A tyrosine, the last of three in a row along a helix, marks this site on a ParE toxin from Bacteroidota, part of the type II toxin-antitoxin system parDE. The binder is an antibody Fv, numbered sequentially along each chain. All structures and binding effects here are computed, not measured, and may be mistaken.

Target: MEEESSYVVDITPEGETYYYDLLKYLYSTHSEESADRKSDEILDMALSLDKMPNRGSDEDKLAFLGVGHKYLLYEVTTRKTIKIIYFIDNSAKMVYVTDFFPTEMDDSRIEERNQ

Starting design: VH: QVQLQESGPGLVKPSETLSLTCTVSGGSLTSGRYSWGWIRQPPGKGLEWIGSILNGKLTLYNPSLKSRVTISVDTSKNQFSLKMNSMTAADTAVYYCARLELLFGDKPGERSEAYFDYWGQGTLVTVSS VL: QSALTQPPSVSGAPGQRVAISCTGSSANSGALGPVHWYQQLPRTAPKLLIYGNDERASGVPDRFSGSQSGTSASLVITGLQPEDEADYFCQSLDSSLRAYVFGTGTKVTVL

Predicted complex (target, then binder):
Amino acid sequence: MEEESSYVVDITPEGETYYYDLLKYLYSTHSEESADRKSDEILDMALSLDKMPNRGSDEDKLAFLGVGHKYLLYEVTTRKTIKIIYFIDNSAKMVYVTDFFPTEMDDSRIEERNQ
Amino acid sequence: QVQLQESGPGLVKPSETLSLTCTVSGGSLTSGRYSWGWIRQPPGKGLEWIGSILNGKLTLYNPSLKSRVTISVDTSKNQFSLKMNSMTAADTAVYYCARLELLFGDKPGERSEAYFDYWGQGTLVTVSS
Amino acid sequence: QSALTQPPSVSGAPGQRVAISCTGSSANSGALGPVHWYQQLPRTAPKLLIYGNDERASGVPDRFSGSQSGTSASLVITGLQPEDEADYFCQSLDSSLRAYVFGTGTKVTVL
Repeated sequence: MEEESSYVVDITPEGETYYYDLLKYLYSTHSEESADRKSDEILDMALSLDKMPNRGSDEDKLAFLGVGHKYLLYEVTTRKTIKIIYFIDNSAKMVYVTDFFPTEMDDSRIEERNQ
Repeated sequence: QVQLQESGPGLVKPSETLSLTCTVSGGSLTSGRYSWGWIRQPPGKGLEWIGSILNGKLTLYNPSLKSRVTISVDTSKNQFSLKMNSMTAADTAVYYCARLELLFGDKPGERSEAYFDYWGQGTLVTVSS
Repeated sequence: QSALTQPPSVSGAPGQRVAISCTGSSANSGALGPVHWYQQLPRTAPKLLIYGNDERASGVPDRFSGSQSGTSASLVITGLQPEDEADYFCQSLDSSLRAYVFGTGTKVTVL
């Protein structure tokens, strides 16, 4: 239970790259209006980690790093979801968003993308 | 047709903060397809990208300026703004706002390439006491 | 901040062909991503001419063309006209700086 619920959310350079890859997917497979809405909702979900960031699920594929990576899920369609992968630096009151990972990809790619 | 127009003071004193606003007509600041940015050009010199904002939320800044720059959006007025702290004579330039269109190419893993497809007319900002 | 290098000036008589080079820094192996080109007429804002190496923006005449060879890009103007007298800038993403960078600029003079 967090009483001090204000964190600064920072999307890392790698996270930005993966968000742009997600934009390519959305604008190539959805109408402009749908892609605008979904891209905004995904970014809002990532930025919402300024509050209650411990609510995400543990990302087991990155547990070996010892950092405590977590994720939120965003449903793009009934068949495609995105893991918004992040970690928390409680001493600095920072949340670092590192990935926007399509869950239909091989989970081993999570380790590659988050070295 | 998208149109952009800069507004703000033409004269700023040294060490003060520059504040410029770009009003956008004929387009939306909340599309993830476009970023909205600031570029400057010292008299008789080349162009320097200052920074941009995607989707009203994700900011990117030129690393050489990042410590002094803030870009923000007011969606209710369809405006985006530049604040630049600690102005010096070296910051005297014409300041442009522009739309960046994202180039979605075939190459995986690269940051989205962008190009500046619509520009404002520019506003001269002079830093002088 | 590393810039894309362009010749400071080129010139040609009306009807001639001129070419403007845009070369990446040798510190970054010189490899280029997509290159875009802008025309800036005197006392005006830059205007997009070419994007994605070789795509003409709407309303840009056929006599403007672009190309890229991996380490260098080129803007070619054929059938040079007096109204082409302007400054020309290339632009790309510098992936190591994570910054959009403009070339040093080339003044085209029509003789």

That tyrosine is the target's Tyr20, and heavy-chain Leu54 and Ser112 pack against it. Heavy-chain CDR-H1 reaches target Tyr27 and Asp36, CDR-H2 covers Leu43, Leu47 and their acidic neighbors, and CDR-H3 lies against Leu23 and Lys24. Each variant is compared with the parent sequence, meaning the best design so far.

In the heavy-chain K57Y, L58K and E110L variant, the predicted bond with the target is far weaker than in the parent sequence. No reliable pose emerges, so only the old contacts offer clues. Lys57 forms salt bridges with target Asp40 and Asp44, which tyrosine cannot replace, and the change at 58 puts a charge where leucine touches target Ile11. Glu110 only grazes the target.

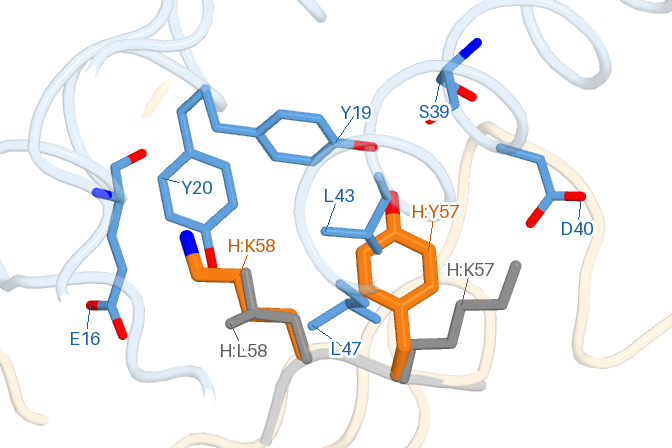
Heavy-chain K57Y and L58K laid onto the parent's pose near target Glu16, Asp40, Leu43 and Leu47, with old side chains gray, new ones orange and target residues blue. Here and below, any dashes link polar atoms that lie close in one sampled model; the text counts only contacts that most of the models share.

Predicted affinity after heavy-chain L58E and L60F with light-chain R98H is sharply reduced, and the complex cannot be modelled with confidence. In the parent, Leu58 packs against target Ile11 and Glu16, Leu60 brushes Glu16, and Arg98 rests on Pro13. Both charges tried at 58 accompany large losses, suggesting a nonpolar preference, though neither is tested alone.

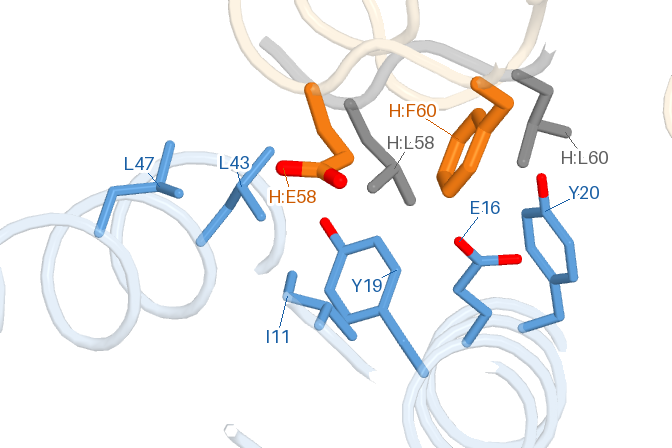
Heavy-chain L58E and L60F with target Ile11, Glu16, Tyr19 and Tyr20.

Following heavy-chain S112T, the target is expected to be bound better than by the parent sequence. This CDR-H3 position packs against target Tyr20 before and after. Threonine keeps the hydroxyl and adds a methyl group, which probably fits the ring more snugly. The change is carried forward.

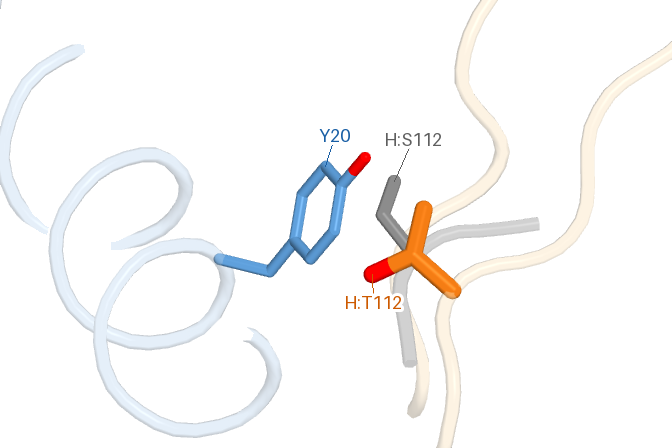
Heavy-chain S112T beside target Tyr20.

With heavy-chain G32K and R111L, the modelled bond is much weaker. The variant has no dependable pose. Gly32 in the parent makes a backbone hydrogen bond with target Tyr27, a close approach that may leave little room for a side chain, while Arg111 only skims target Thr17.

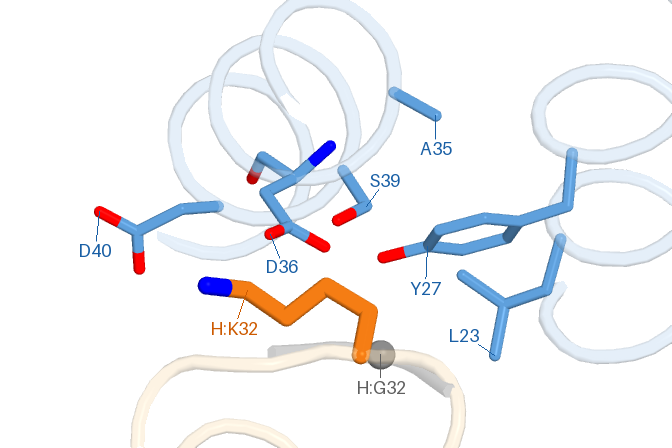
Heavy-chain G32K laid onto the parent's pose among target Leu23, Tyr27, Asp36 and Ser39.

Computed affinity after heavy-chain T30I, R33L and S35Q is improved. Two CDR-H1 positions without steady contacts now engage the target: Ile30 packs against Asp40, and Gln35 hydrogen-bonds to Tyr20. Leu33 gives up arginine's salt bridge to target Glu32 and its backbone bond to Tyr27, but packs against both residues. Heavy-chain Leu102 also gains contact with Tyr20. The broader coverage may outweigh the lost bonds, though no one change can take the credit. All three join the parent sequence.

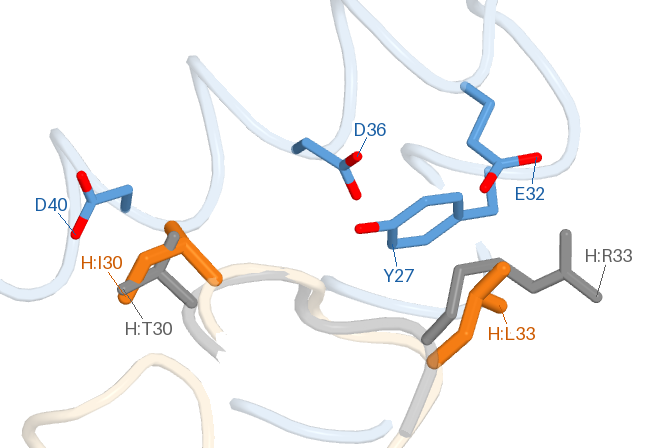
Heavy-chain R33L and T30I with target Tyr27, Glu32, Asp36 and Asp40.

Following heavy-chain S31Y and L33F with light-chain R98I, the target is predicted to be bound far worse, and the pose is uncertain. Two rings enter CDR-H1, replacing the serine that hydrogen-bonds to target Asp36 and the leucine against Tyr27 and Glu32. Isoleucine also cannot supply Arg98's salt bridge to target Glu16 or its side-chain hydrogen bonding near Pro13.

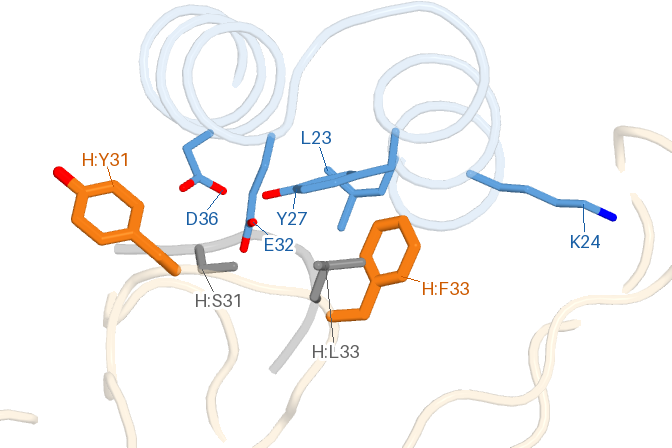
Heavy-chain L33F and S31Y near target Tyr27, Glu32 and Asp36.

In the variant combining heavy-chain K57R and T59N with light-chain R98H, the computed bond is much weaker. Arg57 still packs against target Leu43 and Leu47 and pairs with Asp44, but misses Asp40. His98 loses arginine's hold on target Pro13 and Glu16, while position 59 remains marginal. Positive charge at 57 is not enough to rescue this combination, although the light-chain change could account for the loss.

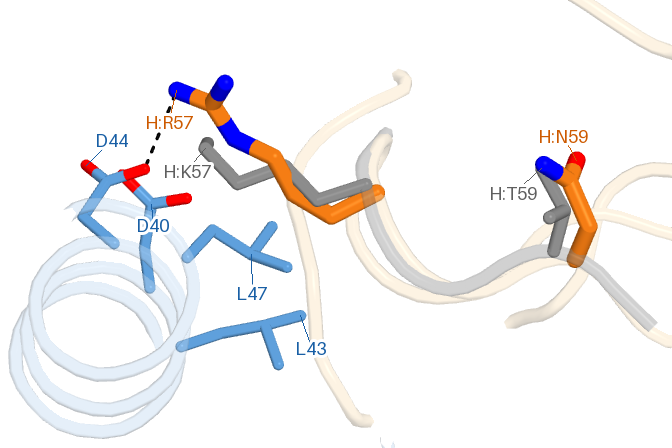
Heavy-chain K57R and T59N with target Asp40, Leu43, Asp44 and Leu47.

Predicted affinity after heavy-chain L54E is greatly reduced. Leucine packs against target Tyr19 and Tyr20, whereas glutamate keeps only Tyr20, and heavy-chain Leu58 loses its contact with target Glu16. This lone change is especially informative. A carboxylate is probably costly to bury against aromatic rings, particularly on such an acidic face.

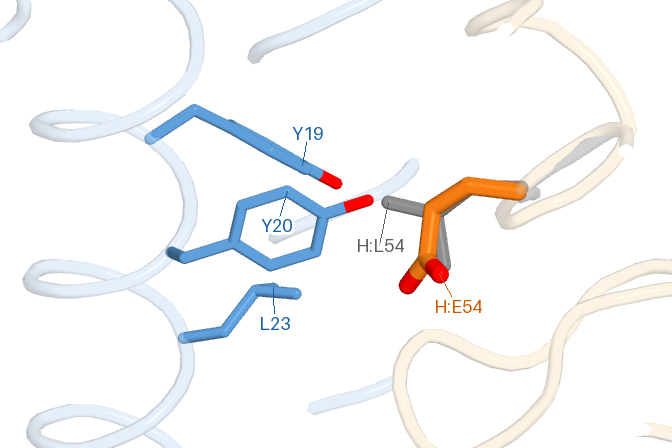
Heavy-chain L54E with target Tyr19, Tyr20 and Leu23.

Following heavy-chain L60N and D106E, the model has the target bound better than by the parent sequence. Leu60 lightly touches target Glu16 and Tyr20, and Asn60 makes no steady contact. Position 106 keeps its backbone hydrogen bond with target Lys24. These contacts do not explain the gain. Both changes are kept.

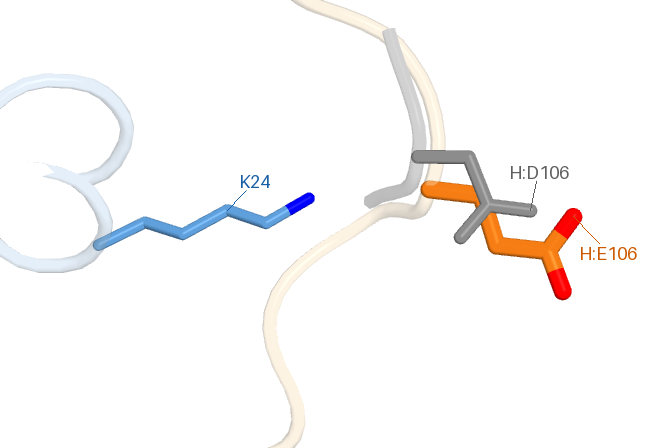
Heavy-chain D106E beside target Lys24.

With heavy-chain S31F, T59I and G105K, the bond is expected to be far weaker. Phe31 trades serine's hydrogen bond to target Asp36 for packing against Asp36 and Asp40. Ile59 makes no steady contact, and Lys105 retains the backbone bond to target Lys24. Heavy-chain Leu33, Leu58 and Asn60 pick up contacts, but the CDR-H1 contacts of Ile30 with Asp40, Leu33 with Glu32 and Gln35 with Tyr20 disappear. The large ring may displace that loop.

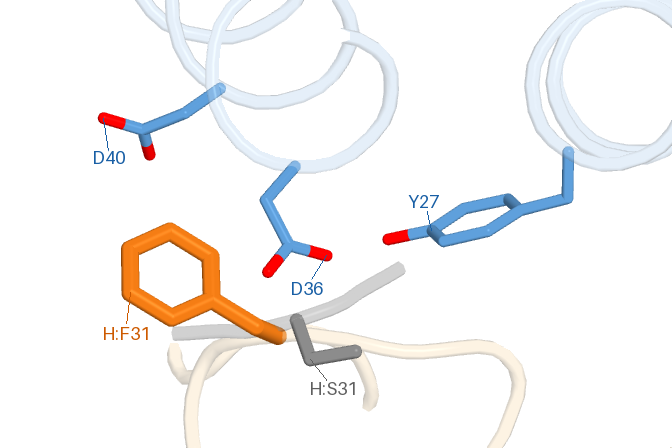
Heavy-chain S31F with target Tyr27, Asp36 and Asp40.

Modelled affinity after heavy-chain G105A, R111Q and F116I is improved. Ala105 preserves the backbone bond to target Lys24, Gln111 just reaches Thr17, and Ile116 stays off the target. Elsewhere, heavy-chain Asn60 gains a hydrogen bond to target Glu16, and light-chain Arg98 exchanges its Glu16 salt bridge for a hydrogen bond to Thr17. The benefit may be indirect, through the shape of CDR-H3. All three changes carry forward.

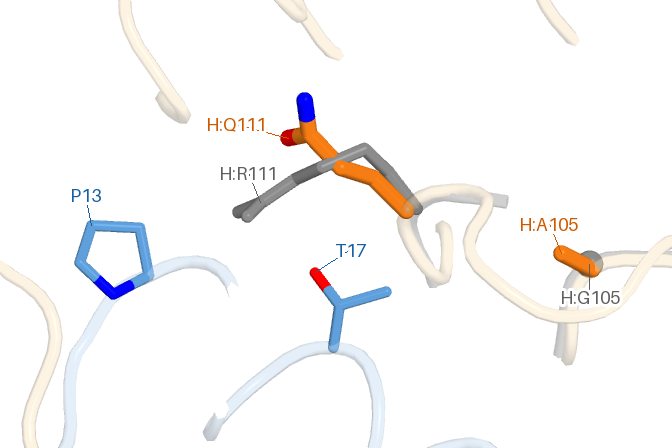
Heavy-chain G105A and R111Q with target Pro13 and Thr17.

Following heavy-chain N55V, F104W and P108L, the target is predicted to be bound much worse. No trustworthy pose is found. Valine cannot reproduce Asn55's side-chain hydrogen bonding at target Tyr19, and tryptophan may be too large where Phe104 fits against Tyr20, Leu23 and Lys24. Pro108 hardly meets the target but may shape the loop.

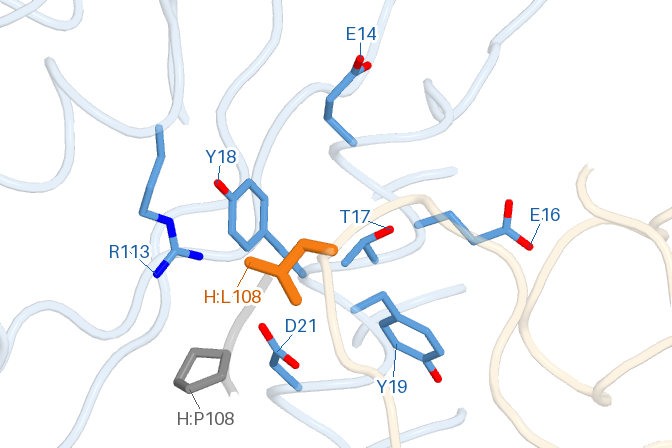
Heavy-chain P108L laid onto the parent's pose near target Thr17, Tyr18 and Asp21.

In the heavy-chain S31G, L33F and F104L variant, the predicted bond is far weaker than in the parent sequence. Contacts shrink at every changed position. Gly31 loses the hydrogen bond to target Asp36, Phe33 keeps Tyr27 but not Glu32, and Leu104 keeps Lys24 but not Tyr20 or Leu23. Heavy-chain Ile30 also leaves target Asp40. With both larger and smaller replacements in losing variants, Ser31 and Phe104 appear well sized.

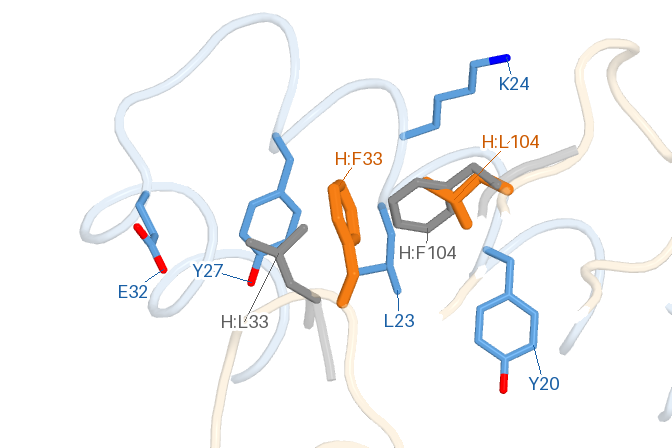
Heavy-chain L33F and F104L with target Tyr20, Leu23, Lys24, Tyr27 and Glu32.

Computed affinity after heavy-chain K57F and G109F is sharply reduced. Phe57 packs against target Ile11, Leu43 and Leu47 but forfeits both salt bridges. Phe109 keeps the backbone bond to target Asp21 and adds packing against Tyr18. Heavy-chain Leu58 gains contact with Ile11, while Asn60 loses its bond to Glu16. The extra nonpolar contact apparently cannot repay the lost polar pairing.

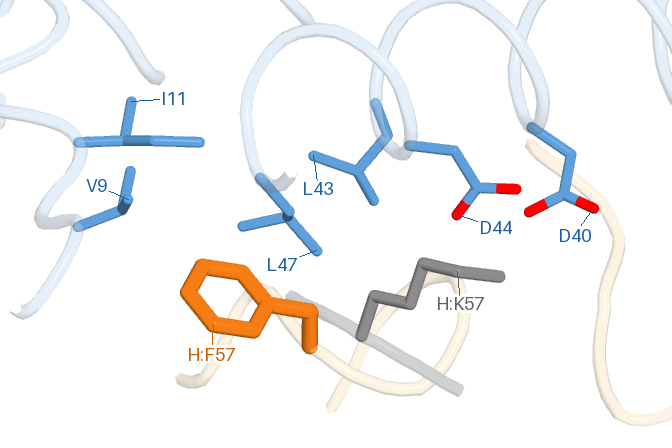
Heavy-chain K57F with target Ile11, Asp40, Leu43, Asp44 and Leu47.

Following heavy-chain G32A, L102K and P108V, the target is expected to be bound far worse. Ala32 touches target Leu23 but loses the backbone bond to Tyr27. Lys102 still lies against target Tyr20, now bringing a charge, and Val108 packs against Tyr18 and Asp21. Heavy-chain Ile30, Asn55 and Lys57 each lose a contact. Even a methyl at 32 may shift the loop, though the accompanying changes cloud that reading.

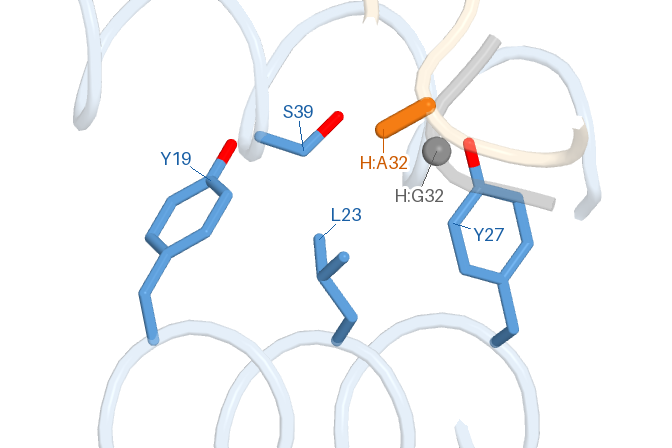
Heavy-chain G32A with target Tyr19, Leu23, Tyr27 and Ser39.

With heavy-chain G32R, A105L and G109S, the modelled bond is much weaker, and no convincing pose results. In the parent these positions make backbone hydrogen bonds to target Tyr27, Lys24 and Asp21, respectively. Each receives a larger side chain, which could obstruct such close approaches.

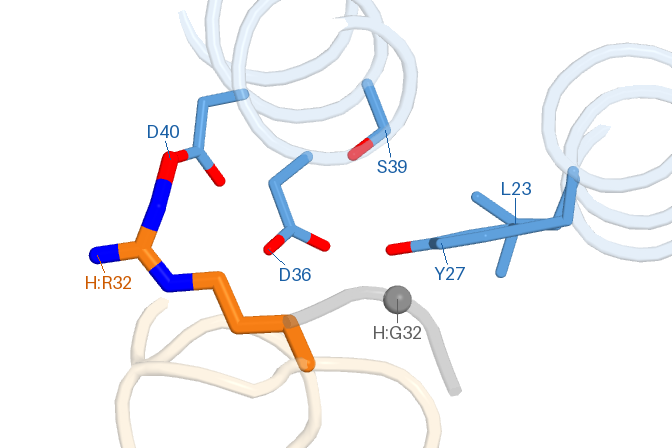
Heavy-chain G32R near target Leu23, Tyr27, Asp36, Ser39 and Asp40.

The best design overall carries heavy-chain T30I, R33L, S35Q, L60N, G105A, D106E, R111Q, S112T and F116I, with the light chain unchanged. It is predicted to bind far better than the starting design, and its interface is modelled with confidence.

Final design: VH: QVQLQESGPGLVKPSETLSLTCTVSGGSLISGLYQWGWIRQPPGKGLEWIGSILNGKLTNYNPSLKSRVTISVDTSKNQFSLKMNSMTAADTAVYYCARLELLFAEKPGEQTEAYIDYWGQGTLVTVSS VL: QSALTQPPSVSGAPGQRVAISCTGSSANSGALGPVHWYQQLPRTAPKLLIYGNDERASGVPDRFSGSQSGTSASLVITGLQPEDEADYFCQSLDSSLRAYVFGTGTKVTVL

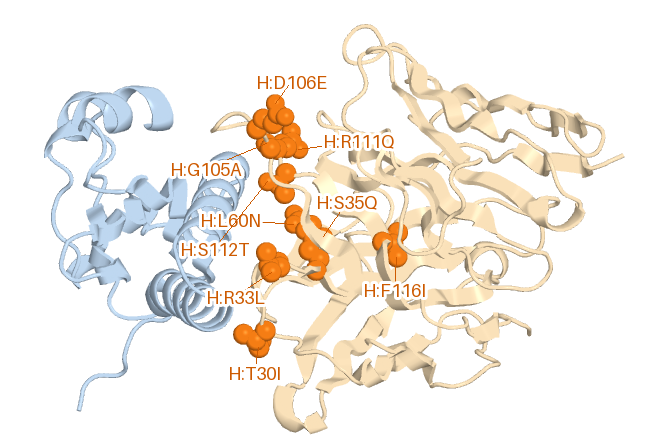
The whole final complex, with the target pale blue, the binder pale orange and side chains that differ from the start as orange spheres.

The predictions favor a binder that closely surrounds target Tyr19 and Tyr20. On the heavy chain, that means nonpolar packing from Leu54, Leu58, Leu102, Phe104 and Thr112, with hydrogen bonds from Gln35 and Asn55. Threonine at 112 and leucine at 54 have the cleanest support, since only those positions are tested alone.

Around this core, the models favor heavy-chain Lys57, whose charge pairs with target Asp40 and Asp44 while its aliphatic stem covers Leu43 and Leu47. Heavy-chain Ser31 and Asn60 offer small polar groups to Asp36 and Glu16, Ile30 and Leu33 pack at the CDR-H1 edge, and light-chain Arg98 holds Pro13 and Thr17. Backbone bonds to Tyr27, Lys24 and Asp21 appear best served by heavy-chain Gly32, Ala105 and Gly109. The predictions argue against glutamate at heavy-chain 54 and, less certainly because the changes come in groups, against charges at 58 or 102, rings at 31, 33 or 57, any side chain at 32, and replacing light-chain Arg98.